Researcher: The binder covers a largely helical surface, with nonpolar side chains among charged ones, on a four helix bundle protein from unclassified Candidatus Saccharibacteria.

The target is MASYVFDKRAWETMSLFEQMGNIGSEVGRALAAKRRNDKQSTESALYRGLDLIDFTAQLWVRRSPHRLKELLRARELFIQSVTTTREDKTLEPYFMQFAIAARLRR

The starting minibinder is NELLKDLEKELKLFEESGDDSKRTKLTIKLLKAVIKYVKAKQNKKSSKKKIKKARKKFRKAYKEHKKNGFSFMADQLVFKGIVDDDQ

In silico complex, binder last:
């Protein structure tokens, strides 16, 4: 039962494009901060992005197991790209596809 | 113009990623087919037959990508949106 409704309801009513776009914004922020060696901004964006991913995963756990699998893989690649020297160069192009799709839908 | 520019940038990023997974290879094939289809539609000198042929190749690449279950969620949404002009 939803006892902490206001932020949860806003996220639950967003489209897939909006949810993934907000996640992608934090991914981009974290990687940009890492490239300029801004450790504090990197960690902040990493934790915000992980919170969004984890909340989104909770919404899809029962309804879309195939989508959940892809989201959790993106989560792994995000952590790897931010916390190690092995950046997955497909991660940012992956999120760009949601921006392209949003443009097509308008 | 803006759509084609974004698609070509997307293709370049995947090609330069160094990732050779089956998912990435299928995504590259699909992006190439999408770009060819969009170019054919935007070129006023393209015959109707050329456009239909390019669309058929794009649809075939899209079905292969989807059939293999390697499509990332965003890939499906982007390419389904383009294909939905069918029917």
């Amino acid at each position: 039962m939803a006892s902490y409704v206001f932020d949860k309801r806003a996220w639950e009513t967003m489209s897939l494009f909006e949810q993934m776009g907000n996640i992608g914004s934090e991914v981009g922020r974290a990687l940009a901060a890492k490239r300029r060696n801004d450790k504090q901004s990197t960690e902040s964006a990493l934790y915000r992005g992980l919170d969004l991913i984890d909340f989104t995963a909770q919404l899809w756990v029962r309804r879309s197991p195939h989508r959940l699998k892809e989201l959790l893989r993106a989560r792994e690649l995000f952590i790897q790209s931010v916390t190690t020297t092995r950046e997955d160069k497909t991660l940012e192009p992956y999120f760009m596809q949601f921006a392209i799709a949003a443009r097509l839908r308008r | 113009n803006e759509l084609l520019k974004d698609l070509e940038k997307e293709l370049k990023l995947f090609e330069e990623s160094g990732d050779d997974s089956k998912r990435t290879k299928l995504t590259i094939k699909l992006l190439k087919a999408v770009i060819k289809y969009v170019k054919a539609k935007q070129n006023k000198k393209s015959s109707k037959k050329k456009i239909k042929k390019a669309r058929k190749k794009f649809r075939k690449a899209y079905k292969e990508h989807k059939k293999n279950g390697f499509s990332f969620m965003a890939d499906q949404l982007v390419f389904k949106g383009i294909v939905d002009d069918d029917q």

Modeller: Binder helix 1 lies along the target from Lys89 to Leu104, while helix 4 covers target Leu16, Phe17, Tyr94 and Phe98. All structures and binding effects here are computed, not measured.

Researcher: Each variant edits the parent sequence, the best binder so far; contact partners are always target residues. Glu10 touches Pro93 and Met96 and hydrogen-bonds to Gln97, Arg23 grazes Thr90, and Ser71 grazes Glu70. True or false: E10Q, R23K and S71N strengthen binding.

Modeller: False; predicted binding gets weaker. No reliable pose emerges to explain why such mild edits hurt.

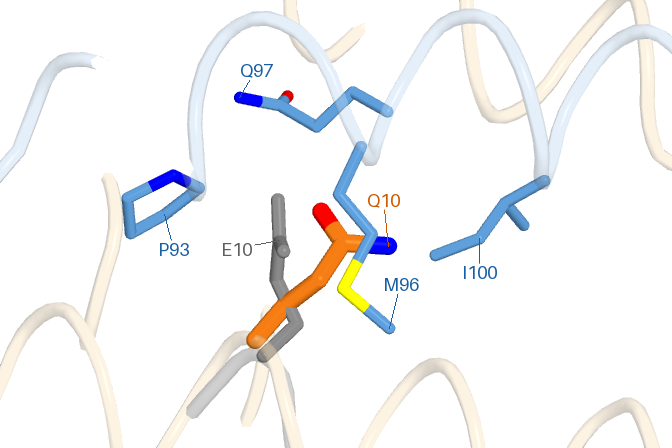
E10Q overlaid on the parent pose, old side chain gray and new orange, with target Pro93, Met96 and Gln97 in blue. Each close-up shows one of several predicted models, with close polar atoms joined by dashes; the text follows the consensus of the predictions, so the two can differ.

Researcher: Phe14 rests on Thr90 and Pro93, and Phe72 on Glu70 and Tyr94. Predict the outcome of F14E with F72I.

Modeller: Complex formation is predicted to be disfavoured. The placement is uncertain, but losing two aromatic rings may cost packing.

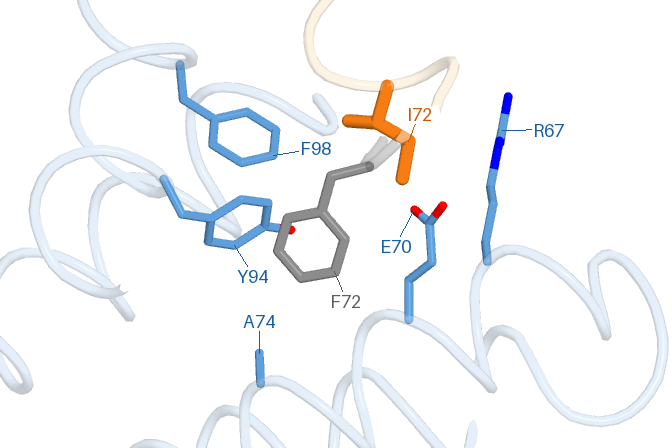
F72I overlaid on the parent pose, near target Glu70 and Tyr94.

Researcher: Glu16 has no steady partner, and Ala74 sits against Tyr94 and Phe98. Rate E16W with A74M for affinity.

Modeller: Negative, most likely, in the prediction. There is no dependable pose, though methionine may crowd those rings.

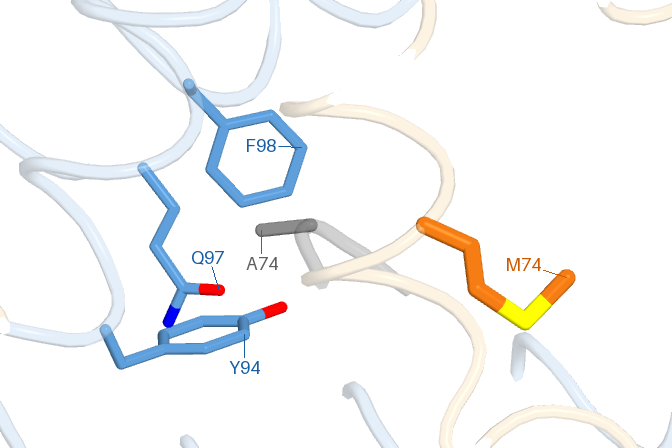
A74M overlaid on the parent pose, near target Tyr94 and Phe98.

Researcher: Leu13 touches Pro93, and Phe72 meets Glu70 and Tyr94. True or false: L13M with F72D strengthens binding.

Modeller: True, predicted binding improves, making this the parent sequence. Met13 reaches Glu92 as well as Pro93. Asp72 keeps the Tyr94 contact but sits near the similarly charged Glu70. Methionine's longer reach may offset that repulsion, though neither edit is isolated.

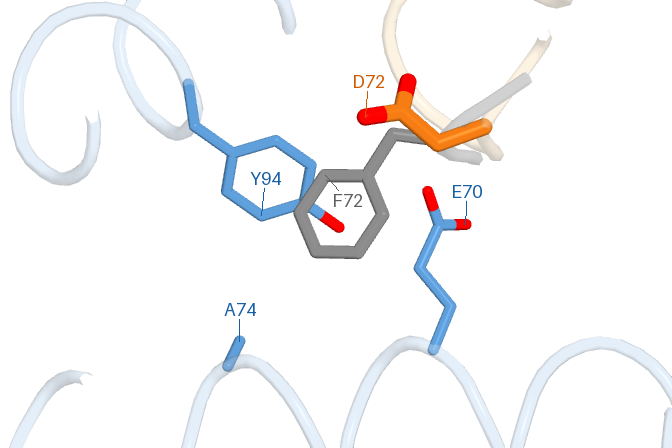
F72D beside target Glu70 and Tyr94.

Researcher: Lys9 lies on Met96, and Ala74 on Tyr94, Gln97 and Phe98. What do K9S and A74K do to complex formation?

Modeller: It is predicted to be strongly disfavoured, with no trustworthy pose. Burying a lysine's charge could be costly, and serine may fall short of target Met96.

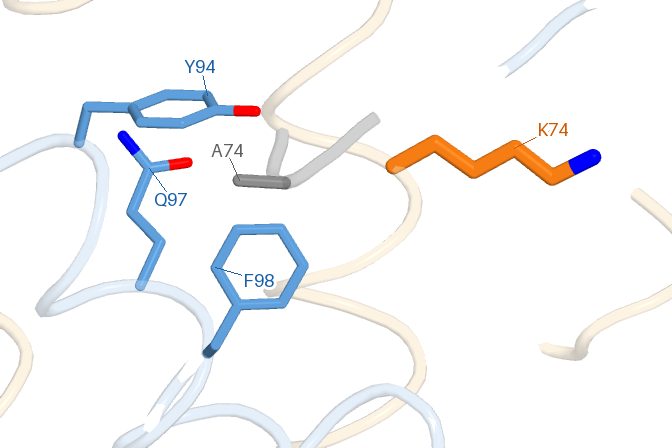
A74K overlaid on the parent pose, near target Tyr94, Gln97 and Phe98.

Researcher: Met73 touches Leu16, Trp60, Arg67 and Phe98, with a backbone hydrogen bond to Glu70. Lys63 and Lys80 lack steady partners. Rate K63R, M73A and K80L.

Modeller: Negative for predicted affinity. Lost methionine packing might matter in this combination, but without a reliable pose the cause stays open.

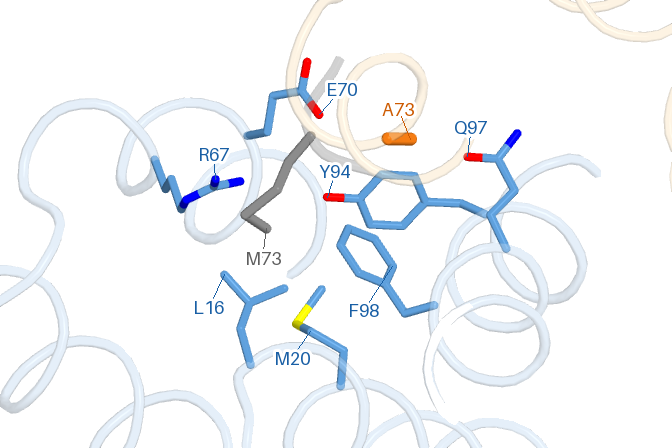
M73A near target Leu16, Arg67, Glu70 and Phe98.

Researcher: Met13 covers Glu92 and Pro93, Arg23 brushes Glu70 and Tyr94, and Thr24 brushes Thr90. True or false: M13W, R23E and T24H strengthen binding.

Modeller: False; predicted binding gets much weaker, and the placement is unresolved. Tryptophan may be too bulky, and the new glutamate could repel target Glu70.

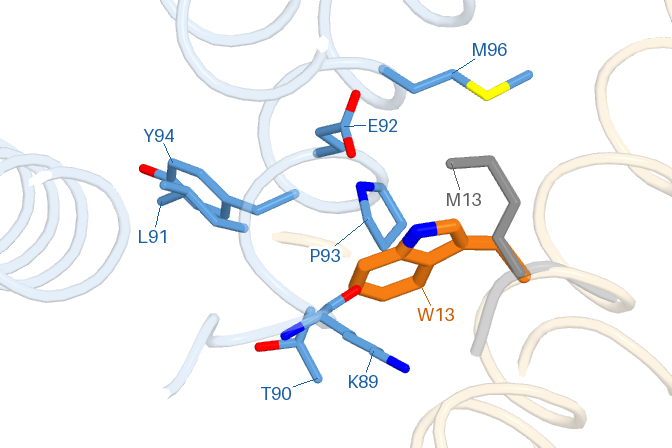
M13W overlaid on the parent pose, near target Glu92 and Pro93.

Researcher: Asp6 touches Ile100 and forms a salt bridge with Arg103. Asp72 and Ala74 both meet Tyr94. Predict the outcome of D6E, D72F and A74V.

Modeller: Complex formation is predicted to be strongly disfavoured. No clear pose results. Branched valine may fit poorly where alanine sits, but lengthening one acid and removing the other could also contribute.

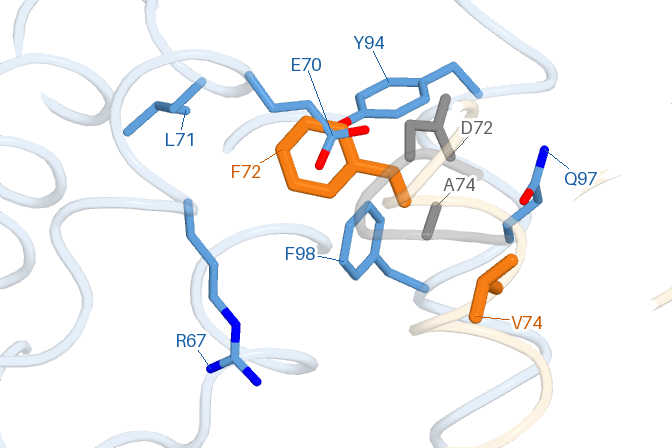
D72F and A74V overlaid on the parent pose, near target Glu70, Tyr94 and Phe98.

Researcher: Ser17 touches Lys89, and Asp19, in a loop, touches Thr90. Rate S17E with D19L.

Modeller: Strongly negative for predicted affinity, with no dependable placement. Small polar side chains may suit this target loop better.

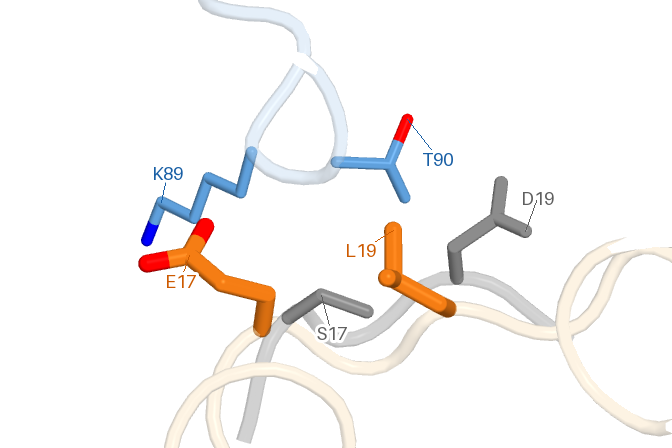
S17E and D19L overlaid on the parent pose, near target Lys89 and Thr90.

Researcher: Asp6 pairs with Arg103, Met73 reaches the patch around Leu16, and Asp75 hydrogen-bonds to Gln97. True or false: D6L, M73F and D75Y strengthen binding.

Modeller: False; modelled binding gets weaker. Leu6 touches Met96, Ile100 and Arg103 but cannot form the salt bridge. Phe73 keeps only Phe98, Tyr75 has no steady partner, and binder Leu77 loses Leu16 and Phe98. The added nonpolar bulk apparently fails to repay the lost bonds and packing.

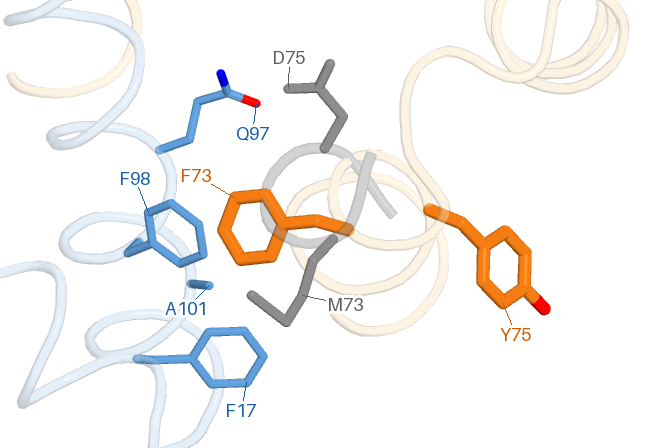
M73F and D75Y near target Gln97 and Phe98, with the old binder overlaid on the new pose.

Researcher: Glu10 bonds to Gln97, Phe14 covers Thr90 and Pro93, and Asp72 meets Tyr94. What do E10Y, F14M and D72R do to complex formation?

Modeller: It is predicted to be disfavoured. Arginine might be expected to complement target Glu70, but no reliable pose shows that or explains the loss.

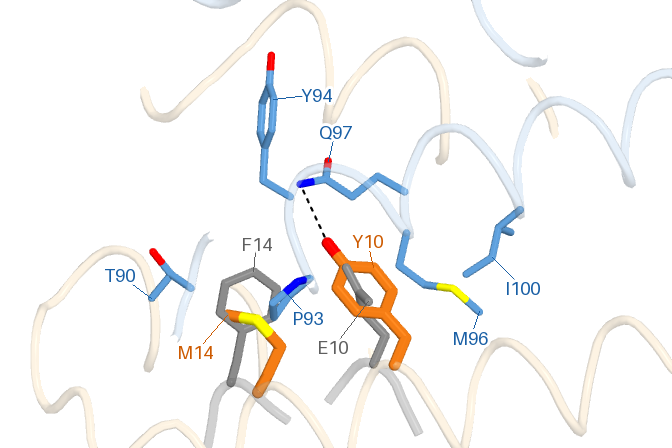
E10Y and F14M near target Thr90, Pro93 and Gln97.

Researcher: Leu3 touches Leu104, Phe14 covers Thr90 and Pro93, and Arg23 skims Glu70 and Tyr94. Rate L3M, F14R and R23I.

Modeller: Strongly negative for computed affinity. The pose is uncertain, but charged arginine may be a poor substitute for a ring against proline.

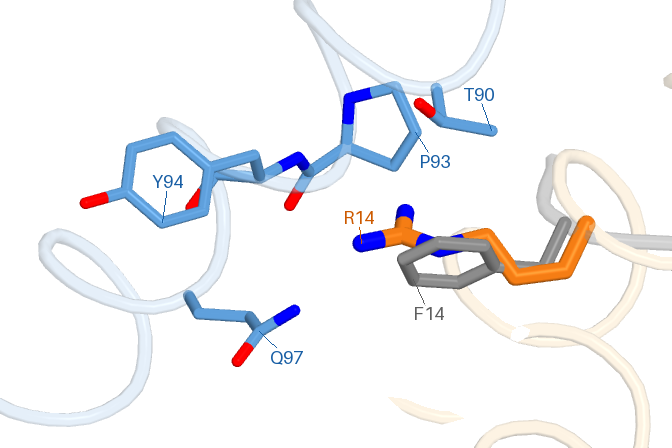
F14R overlaid on the parent pose, near target Thr90 and Pro93.

Researcher: Met13 spans Glu92 and Pro93, while Asp75 bonds to Gln97. True or false: M13V with D75H strengthens binding.

Modeller: False; predicted binding gets much weaker, without a settled pose. Valine may lack the reach, and histidine may disrupt the hydrogen bonding.

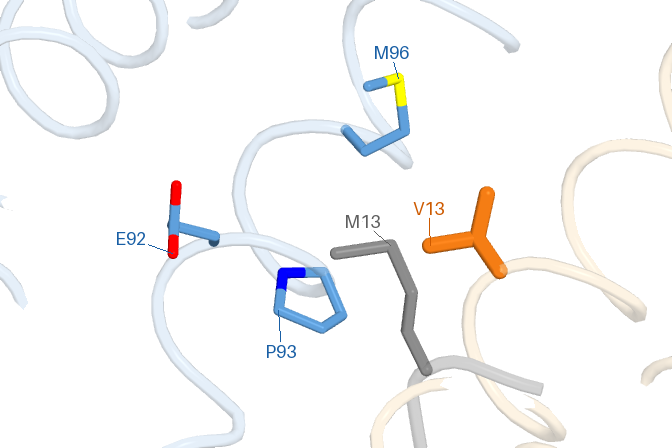
M13V near target Glu92, Pro93 and Met96.

Researcher: Glu10 meets Pro93, Met96 and Gln97, Phe14 meets Thr90 and Pro93, and Met73 reaches the Leu16 patch. Predict the outcome of E10L, F14Y and M73A.

Modeller: Complex formation is predicted to be favoured, and this becomes the parent sequence. Leu10 lies against Pro93, Met96 and Gln97, and Tyr14 retains the ring's contacts. Ala73 has no steady partner, and binder Leu77 loses Leu16. Better nonpolar packing along helix 1 may outweigh those losses, although the credit cannot be divided.

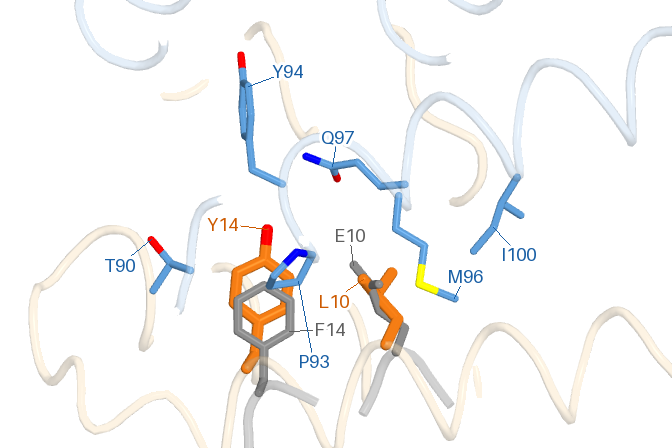
E10L and F14Y near target Thr90, Pro93, Met96 and Gln97.

Researcher: Gln76 hydrogen-bonds to Arg67, while Ser71 and Lys80 make no lasting contact. Rate S71G, Q76T and K80L.

Modeller: Positive for predicted affinity, so all three join the parent sequence. The pose shifts: Gly71 makes a backbone hydrogen bond to Glu70, Thr76 meets Phe17, Gln97 and Phe98, and Leu80 covers Ile100 and Ala101. Binder Tyr14 gains a hydrogen bond to the Tyr94 backbone, Asp72 gains a backbone bond to Glu70, and Arg23 meets Arg73. Binder Leu3 and Ile82 leave Leu104, and Val78 leaves Ala101.

Flexible glycine and added nonpolar surface may reseat helix 4. Both M73A and K80L appear earlier in a losing variant, so their context probably matters.

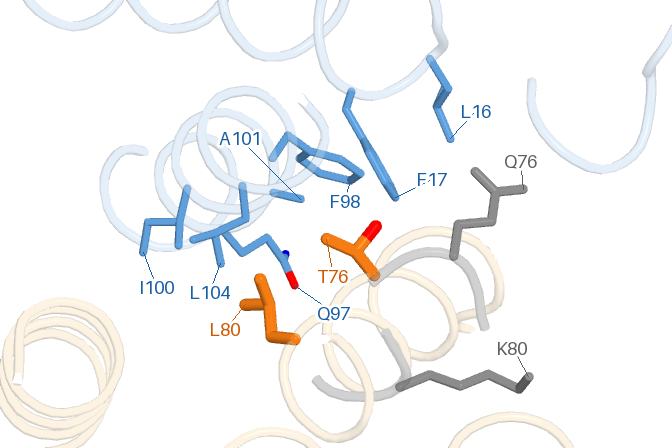
Q76T and K80L near target Phe17, Phe98, Ile100 and Ala101.

Researcher: Asp6 still meets Ile100 and Arg103, Phe79 touches Phe17, Ala101 and Arg105, and Asp84 has no steady partner. True or false: D6E, F79A and D84E strengthen binding.

Modeller: False; predicted binding gets much weaker, despite some packing gained on helix 1. Glu6 preserves the salt bridge and Glu84 stays free, but Ala79 keeps only Phe17. The missing ring is the likeliest cause.

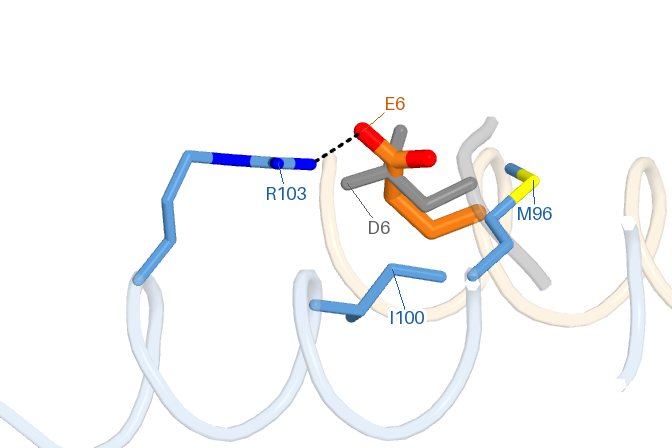
D6E near target Met96, Ile100 and Arg103.

Researcher: Lys63 has no lasting contact, and Phe79 spans Phe17, Ala101 and Arg105. Predict the outcome of K63R with F79A.

Modeller: Complex formation is predicted to be strongly disfavoured. Arg63 stays free, while Ala79 touches Phe17 and makes a backbone hydrogen bond to Arg105. Other contacts rearrange, with binder Asp75 gaining a salt bridge to Arg67 and Gly71 losing its bond to Glu70. Two large losses sharing F79A suggest that the ring's packing is hard to replace.

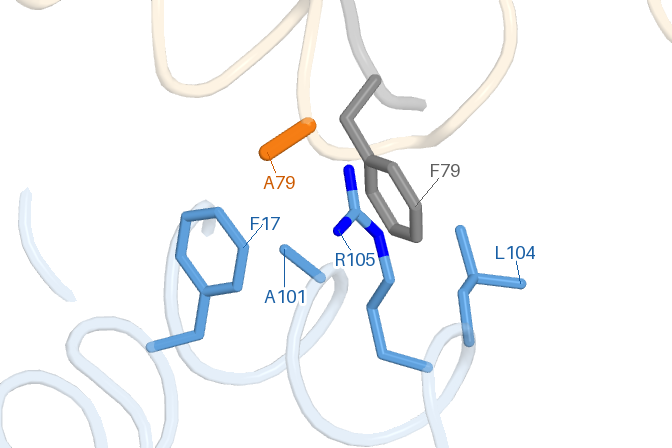
F79A near target Phe17, Ala101 and Arg105.

Researcher: Which design is best overall?

Modeller: The one carrying E10L, L13M, F14Y, S71G, F72D, M73A, Q76T and K80L. It has a confidently modelled interface and is predicted to bind far better than the start.

Its sequence is NELLKDLEKLLKMYEESGDDSKRTKLTIKLLKAVIKYVKAKQNKKSSKKKIKKARKKFRKAYKEHKKNGFGDAADTLVFLGIVDDDQ

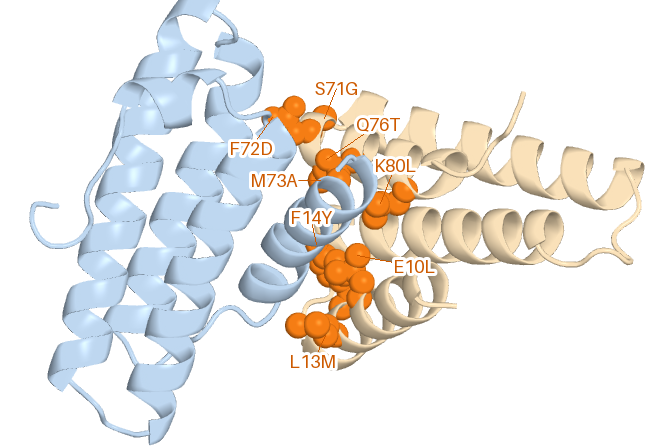
The final complex, target pale blue and binder pale orange, with side chains that differ from the start as orange spheres.

Researcher: What does this target want from a binder?

Modeller: On binder helix 1, the predictions favour leucine at 10, methionine at 13 and an aromatic ring at 14 around target Pro93, plus an acid at 6 for target Arg103. On helix 4, they favour phenylalanine at 79, threonine at 76 and leucine at 80 over target Phe17, Phe98, Ile100 and Ala101. Binder Gly71, Asp72 and Ala73 make backbone hydrogen bonds to target Glu70, and Asp72 also pairs with target Arg67.

The predictions argue most clearly against shrinking binder Phe79. They also disfavour variants that enlarge Ala74, put a charge at 14, replace Asp75 with a ring, or enlarge Ser17 and Asp19 together. Since every variant combines edits, these preferences remain inferences.